The target was an Rrf2 family transcriptional regulator from unclassified Candidatus Riflebacteria.

Target sequence: MITREADYAIRTVLYLAQHAGDGAVVTTEISEKMQIPYRFLRKISHHLVEAGILATHRGKQGGIFLARKPAEISLFDILELFDQRAINLNICCQDLSACDRSNLCPIHERLELLQKRLRAEFADCSFADLLGNDRRKSATEA

Starting nanobody, numbered sequentially along the chain like the target: QVQLVETGGGLVQPGGSLRLSCTASGFTIEFPTATWYRQAPGKQRELVAVIRGARGITNYTDSVRGRFTISRDNTKNMVYLQMNSLKPEDTAVYYCNVGLRNSWGQGTQVTVSS

Computed backbone of the complex, before any changes:
Amino acid sequence: MITREADYAIRTVLYLAQHAGDGAVVTTEISEKMQIPYRFLRKISHHLVEAGILATHRGKQGGIFLARKPAEISLFDILELFDQRAINLNICCQDLSACDRSNLCPIHERLELLQKRLRAEFADCSFADLLGNDRRKSATEA
Amino acid sequence: QVQLVETGGGLVQPGGSLRLSCTASGFTIEFPTATWYRQAPGKQRELVAVIRGARGITNYTDSVRGRFTISRDNTKNMVYLQMNSLKPEDTAVYYCNVGLRNSWGQGTQVTVSS
């Protein structure tokens, strides 16, 4: 299950992708429109800026904005930062790393194949794709 | 640290072709997004082409669609831009980026003139 932090991070990036080209967006607007608690949003925004996904402007017209085009940012990029459990199927295999059978277990091998497919699906989904209700407008920016 | 080296630029006649290469090192991202940008004198850096995801989904700016092809070889950490039917307006320094890093190489100059 996707964590609250990852969910809020996805909402933040999606909102900024929807408003790409409108300049920087103040944090309180994102908090209100996407129903993200302000203190959570500050933490998430800071992490996204450190990762190079967001950038900031200071001053009167300051705020945050995407540092990359929506077509360059995938769901995998967000989940890798905020929710390793959503992209790793090791939960039922946590004890396998402590178990002598982990190297030869056919269940473990199957879970690794499924994990690769899961990661590929998230990586194949960009924020440009998530703007699908406006696909006609987004196709030329990717 | 991600390091990027662009090569393959040069001087070419209109209608000619060039193949740009980008060597990337210092990253561990399984399905990195790769992009080519260009910057002409006095202009802002603009997106030219992107390849992303496990399936290698590609997109191009309108002015190069049908003429340029982005590709990659993940086993060699290489990204390519095949540029055909080159025009004077394609003259620029070309930069690659891999893995959404804020690091940029020196770029490679492409000059198209008669």
């Amino acid at each position: 299950m996707i964590t609250r932090e990852a969910d809020y991070a996805i909402r933040t990036v999606l909102y900024l992708a929807q408003h790409a080209g409108d300049g920087a967006v103040v944090t309180t607007e994102i908090s209100e429109k996407m129903q993200i608690p302000y203190r959570f949003l500050r933490k998430i925004s800071h992490h996204l800026v450190e990762a190079g996904i967001l950038a900031t402007h200071r001053g009167k017209q300051g705020g945050i904005f995407l540092a990359r085009k929506p077509a360059e940012i995938s769901l995998f990029d967000i989940l890798e930062l905020f929710d390793q459990r959503a992209i790793n199927l090791n939960i039922c295999c946590q004890d396998l790393s402590a178990c002598d059978r982990s190297n030869l277990c056919p269940i473990h091998e199957r879970l690794e194949l499924l994990q690769k497919r899961l990661r590929a699906e998230f990586a194949d989904c960009s924020f440009a794709d998530l703007l699908g209700n406006d696909r006609r407008k987004s196709a030329t920016e990717a | 640290q991600v390091q990027l080296v662009e090569t393959g630029g040069g001087l070419v006649q209109p209608g000619g072709s060039l193949r740009l290469s980008c060597t990337a090192s210092g990253f561990t991202i399984e399905f990195p997004t790769a992009t080519w940008y260009r910057q002409a004198p006095g202009k802002q850096r603009e997106l030219v082409a992107v390849i992303r995801g496990a399936r290698g989904i590609t997109n191009y700016t309108d002015s190069v669609r049908g003429r340029f092809t982005i590709s990659r070889d993940n086993t060699k950490n290489m990204v390519y831009l095949q540029m055909n039917s080159l025009k004077p307006e394609d003259t620029a320094v070309y930069y690659c980026n891999v893995g959404l890093r804020n690091s940029w190489g020196q770029g490679t100059q492409v000059t198209v003139s008669s």

Every structure here, and every gain, loss or tie in binding, was a computational estimate rather than a measurement.

The first step made N102D in the binder's CDR3. The starting design, which served as the baseline, could not be placed reliably on the target, so N102 had no known partners. The variant's affinity probably sank below the baseline's. Its placement was also uncertain, and no contact explained the cost of the added negative charge.

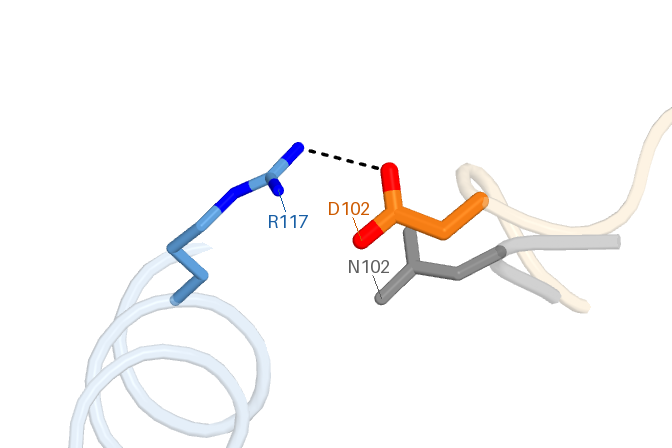
N102D near target R117, with the old binder laid onto the new pose; close-ups show the old side chain in gray, the new one in orange and target residues in blue. Dashes in these pictures mark polar contacts in a single prediction; the text goes by what most predictions agree on, which may be fewer bonds.

F31I replaced an aromatic CDR1 residue whose contacts were likewise unknown. Provided F31I was present, the binder's hold was predicted to loosen. The model remained unsettled, so the ring's larger surface was only a possible reason to prefer phenylalanine.

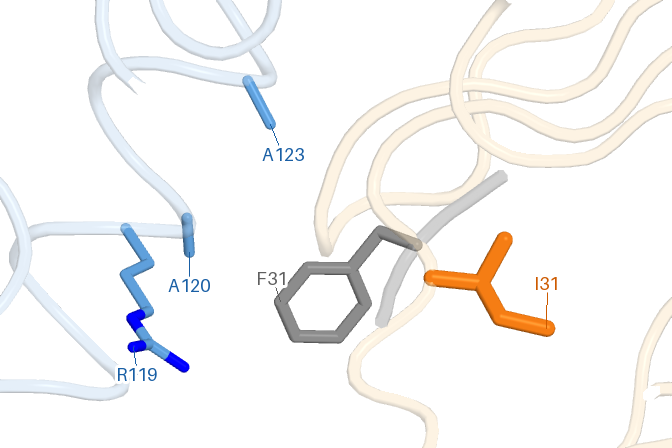
F31I with target R119, A120 and A123.

T33V changed another CDR1 residue with no assignable partners. With T33V, computed binding came out weaker than the baseline's. No dependable pose emerged, but valine is nearly threonine's shape without the hydroxyl, which suggested that the hydroxyl mattered.

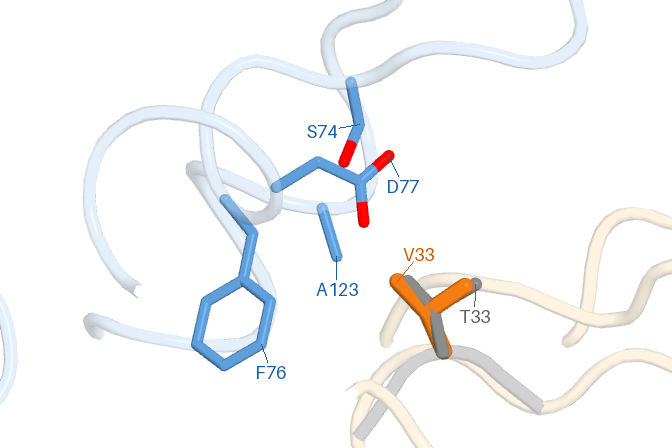
T33V with target S74, F76, D77 and A123, the old binder laid onto the new pose.

N59W altered CDR2, where the asparagine's contacts were also undefined. The variant's affinity probably stayed level with the baseline's. The large ring brought no clear binding mode, and the mutation was not kept.

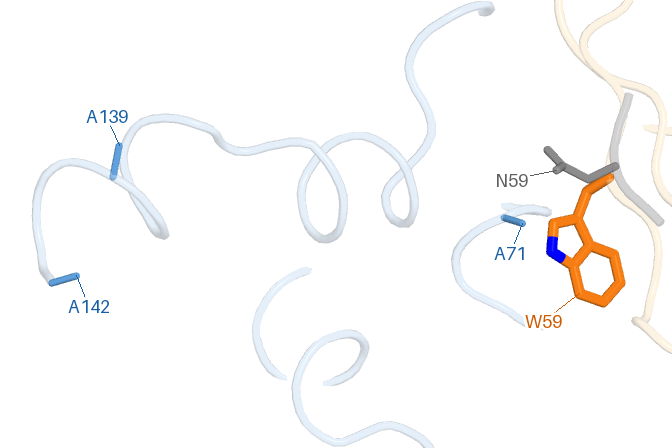
N59W with target A71, A139 and A142.

N97P came at the base of CDR3, again with no established contacts. The binder's hold was expected to loosen with this mutation. The pose stayed unresolved; proline may have disturbed the strand leading into the loop, since it cannot donate a backbone hydrogen bond.

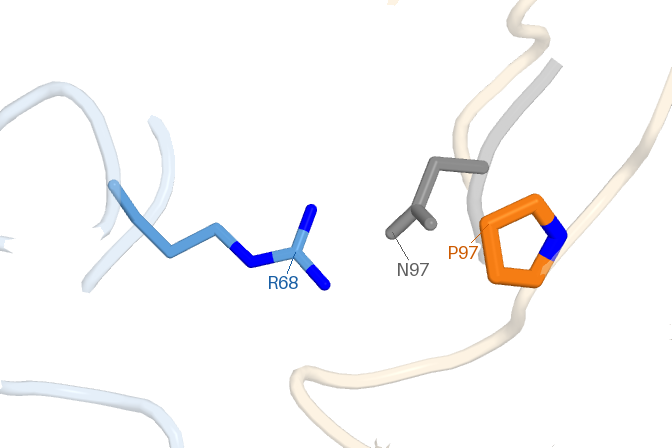
N97P with target R68.

P32L removed a CDR1 proline, whose partners were equally uncertain. With P32L, predicted binding came out far stronger, and the variant became the baseline. The binder now had a well-defined pose, with L32 lying against target F76 and E80. Leucine probably supplied a nonpolar surface suited to the phenyl ring and the glutamate's carbon stem, and losing proline may also have freed the loop to fit.

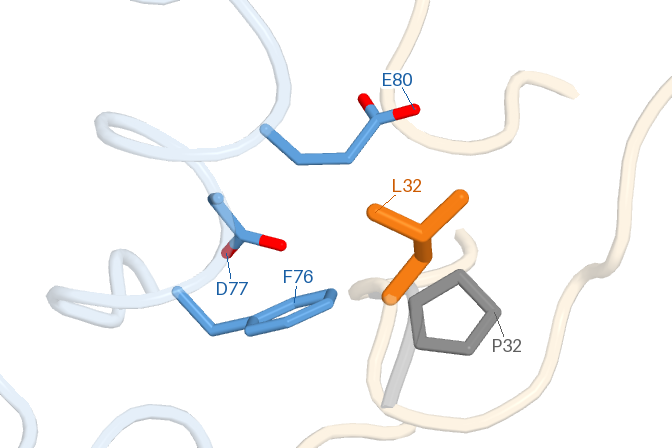
P32L with target F76, D77 and E80, the old binder laid onto the new pose.

T33N was made on this new baseline, where binder T33 hydrogen-bonded to target D77 through both backbone and side chain. The variant's affinity probably fell far below the baseline's. The pose became unreliable. Asparagine can also donate hydrogen bonds, so the site seemed to need threonine's particular geometry as well as its polarity.

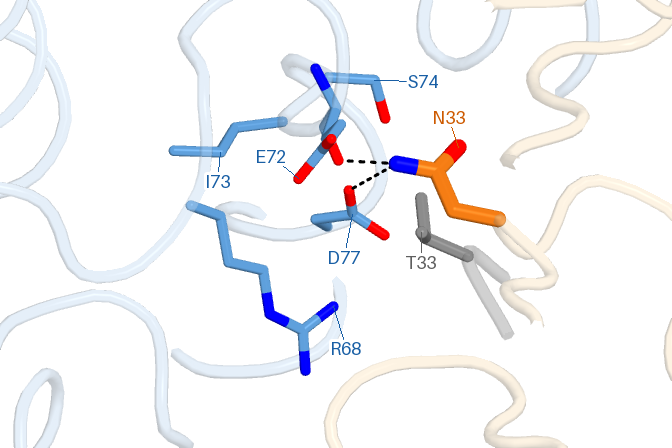
T33N with target R68, E72, I73, S74 and D77.

T33Q put a longer amide in place of the same threonine bonded to target D77. Provided T33Q was present, the modelled hold loosened sharply. Again the binder had no settled position. Extra reach did not help, plausibly because the backbone bond held this residue so close to the aspartate that only a short donor fitted.

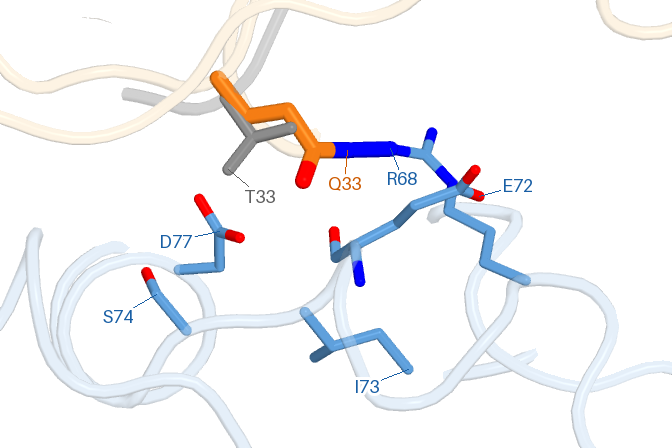
T33Q with target R68, E72, I73, S74 and D77.

R101K changed a CDR3 arginine that only grazed target A51. With R101K, computed binding came out stronger, and it joined P32L in the baseline. K101 formed a salt bridge with target E80. Binder L100 gained contact with target L81 and binder N102 with target E50, while binder N97 lost a hydrogen bond to target R68. Since the charge was unchanged, the benefit likely came from lysine's slimmer shape and a small resettling of the loop.

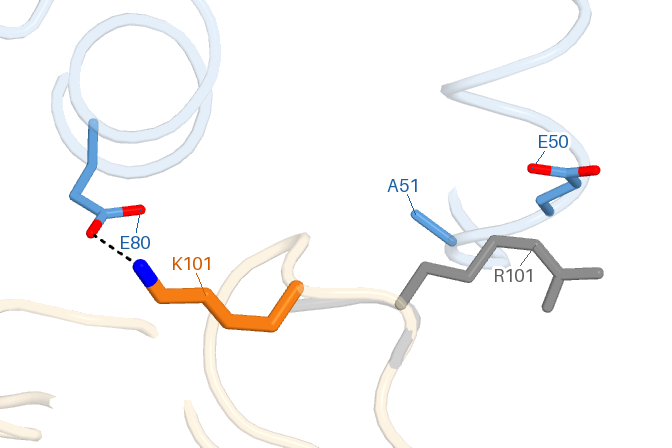
R101K with target E50, A51 and E80.

T33L returned to the CDR1 threonine and its bonds to target D77. The variant's affinity probably dropped far below the baseline's. No trustworthy pose survived. Leucine offered the carboxylate no side-chain donor, and together with valine and the amides it pointed to a need for both small size and a hydroxyl.

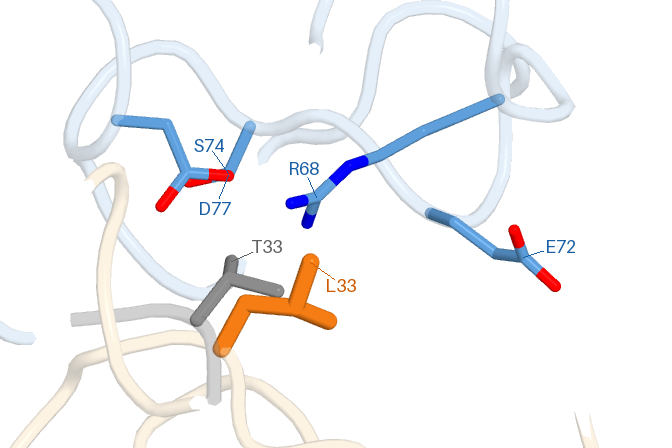
T33L with target R68, E72, S74 and D77.

L100I altered the CDR3 leucine that nestled among target A51, I53, D77, I78 and L81. The binder's hold was predicted to loosen greatly with this mutation. I100 kept those neighbors except I78, while binder N97 regained its bond to target R68 and binder N102 met target A51. These modest shifts did not explain so large a loss. Branching next to the backbone may have suited the pocket or the loop poorly.

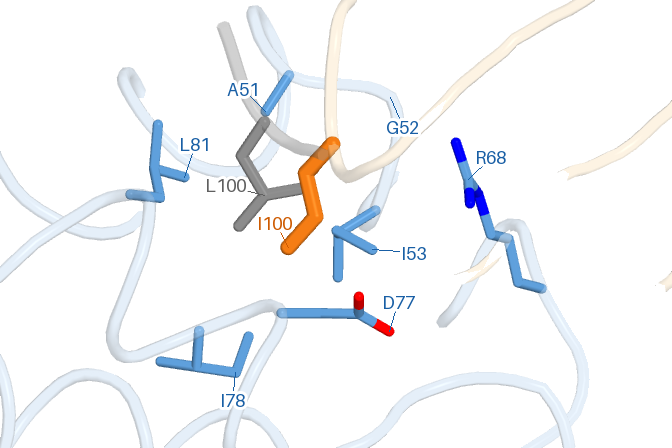
L100I with target A51, G52, I53, R68, D77, I78 and L81.

L100F placed a ring at the same position, where leucine touched target A51, I53, D77, I78 and L81. With L100F, predicted binding came out stronger, and the mutation was carried forward alongside P32L/R101K. F100 kept A51, I53 and D77, gave up I78 and L81, and reached target R68, which binder L47 now touched too. Binder K101 lost its salt bridge to target E80, and binder N102 left target E50. The flat ring probably made up for this by lying against the arginine. Because phenylalanine also gave up I78, that contact alone was unlikely to explain isoleucine's result.

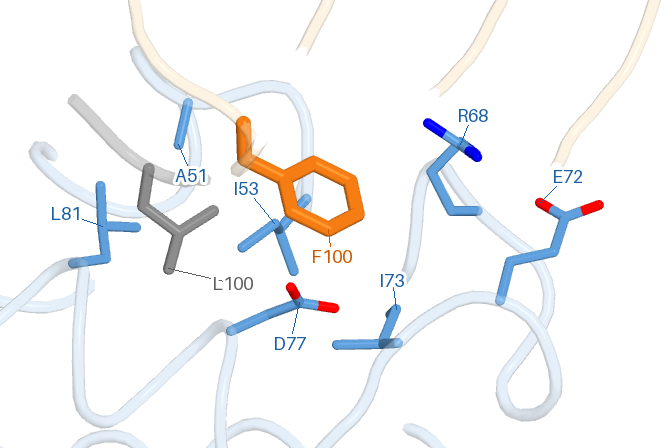
L100F with target A51, I53, R68, E72, I73, D77 and L81.

G99D added a side chain to a CDR3 glycine that lightly brushed target D77 and L81. The variant's affinity probably sank far below the baseline's. Its placement became doubtful. An aspartate here would likely have crowded the interface and repelled target D77, and the loop may have needed glycine's flexibility.

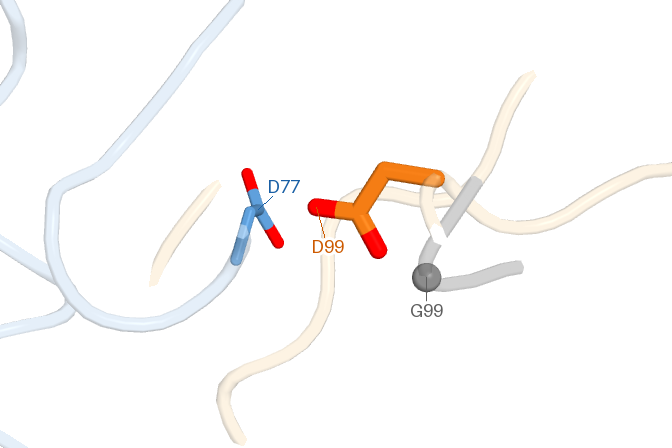
G99D with target D77, the variant laid onto the earlier design's pose.

R52Y replaced a CDR2 arginine that hydrogen-bonded to the backbone of target A71 and rested against target E72 and S126. Provided R52Y was present, the modelled hold loosened markedly. The binder took a different pose, with Y52 against target G52 and R68. Tyrosine presumably could not stand in for a long, positive donor beside a backbone carbonyl and a glutamate.

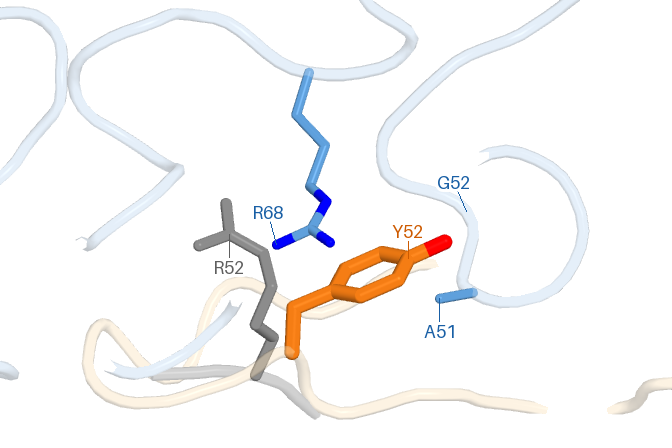
R52Y with target A51, G52 and R68, the old binder laid onto the new pose.

G53K changed a CDR2 glycine that just skimmed target A123 and D124. With G53K, computed binding came out far weaker than the baseline's. K53 lay against target D124 and formed a salt bridge with it, and further bridges linked binder R52 to target D129 and binder K101 to target E80. However, binder A54 lost contact with target A120, and both A54 and binder R55 lost their backbone hydrogen bonds to target D124. The lysine apparently pushed the loop out of a close fit that the new charge pairs could not replace.

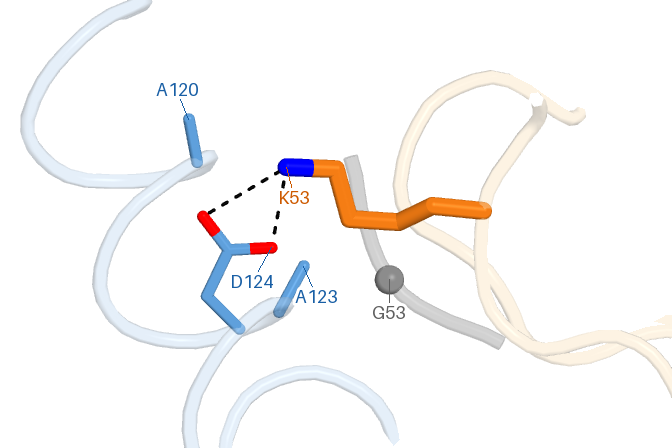
G53K with target A120, A123 and D124.

The best design overall was P32L/L100F/R101K, predicted to bind far more strongly than the start and with a confidently modelled interface.

Final sequence: QVQLVETGGGLVQPGGSLRLSCTASGFTIEFLTATWYRQAPGKQRELVAVIRGARGITNYTDSVRGRFTISRDNTKNMVYLQMNSLKPEDTAVYYCNVGFKNSWGQGTQVTVSS

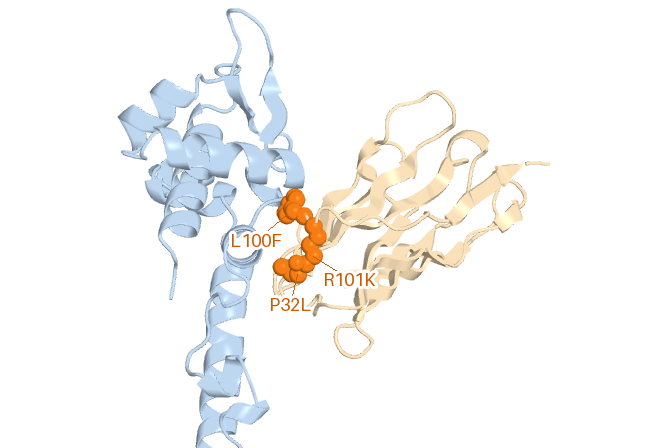
The whole final complex, with the target in pale blue, the binder in pale orange and the side chains that differ from the start as orange spheres.

In CDR1, the predictions favored leucine at binder position 32 against target F76 and E80, and threonine at 33 bonded to target D77. They also preferred phenylalanine at 31, which in the final model lay among target F76, K116, R119, A120 and A123. In CDR2, they favored arginine at 52 beside target A71, E72 and S126, and glycine at 53, leaving the backbone of binder A54 and R55 free to bond to target D124. In CDR3, they favored glycine at 99, phenylalanine at 100 against target A51, I53, R68 and D77, and lysine at 101, although its salt bridge did not persist.

Several other contacts supported the final model but were never varied. Binder E30 and R55 formed salt bridges with target K116 and D124 respectively, binder T35, Y37 and L47 gathered around target R68, and binder V50 met target E72.

The predictions argued against proline at binder position 32 or 97, bulkier or nonpolar residues at 33, isoleucine at 31 or 100, tyrosine at 52, and aspartate at 99 or 102. More broadly, they favored close packing and intact backbone hydrogen bonds over extra salt bridges.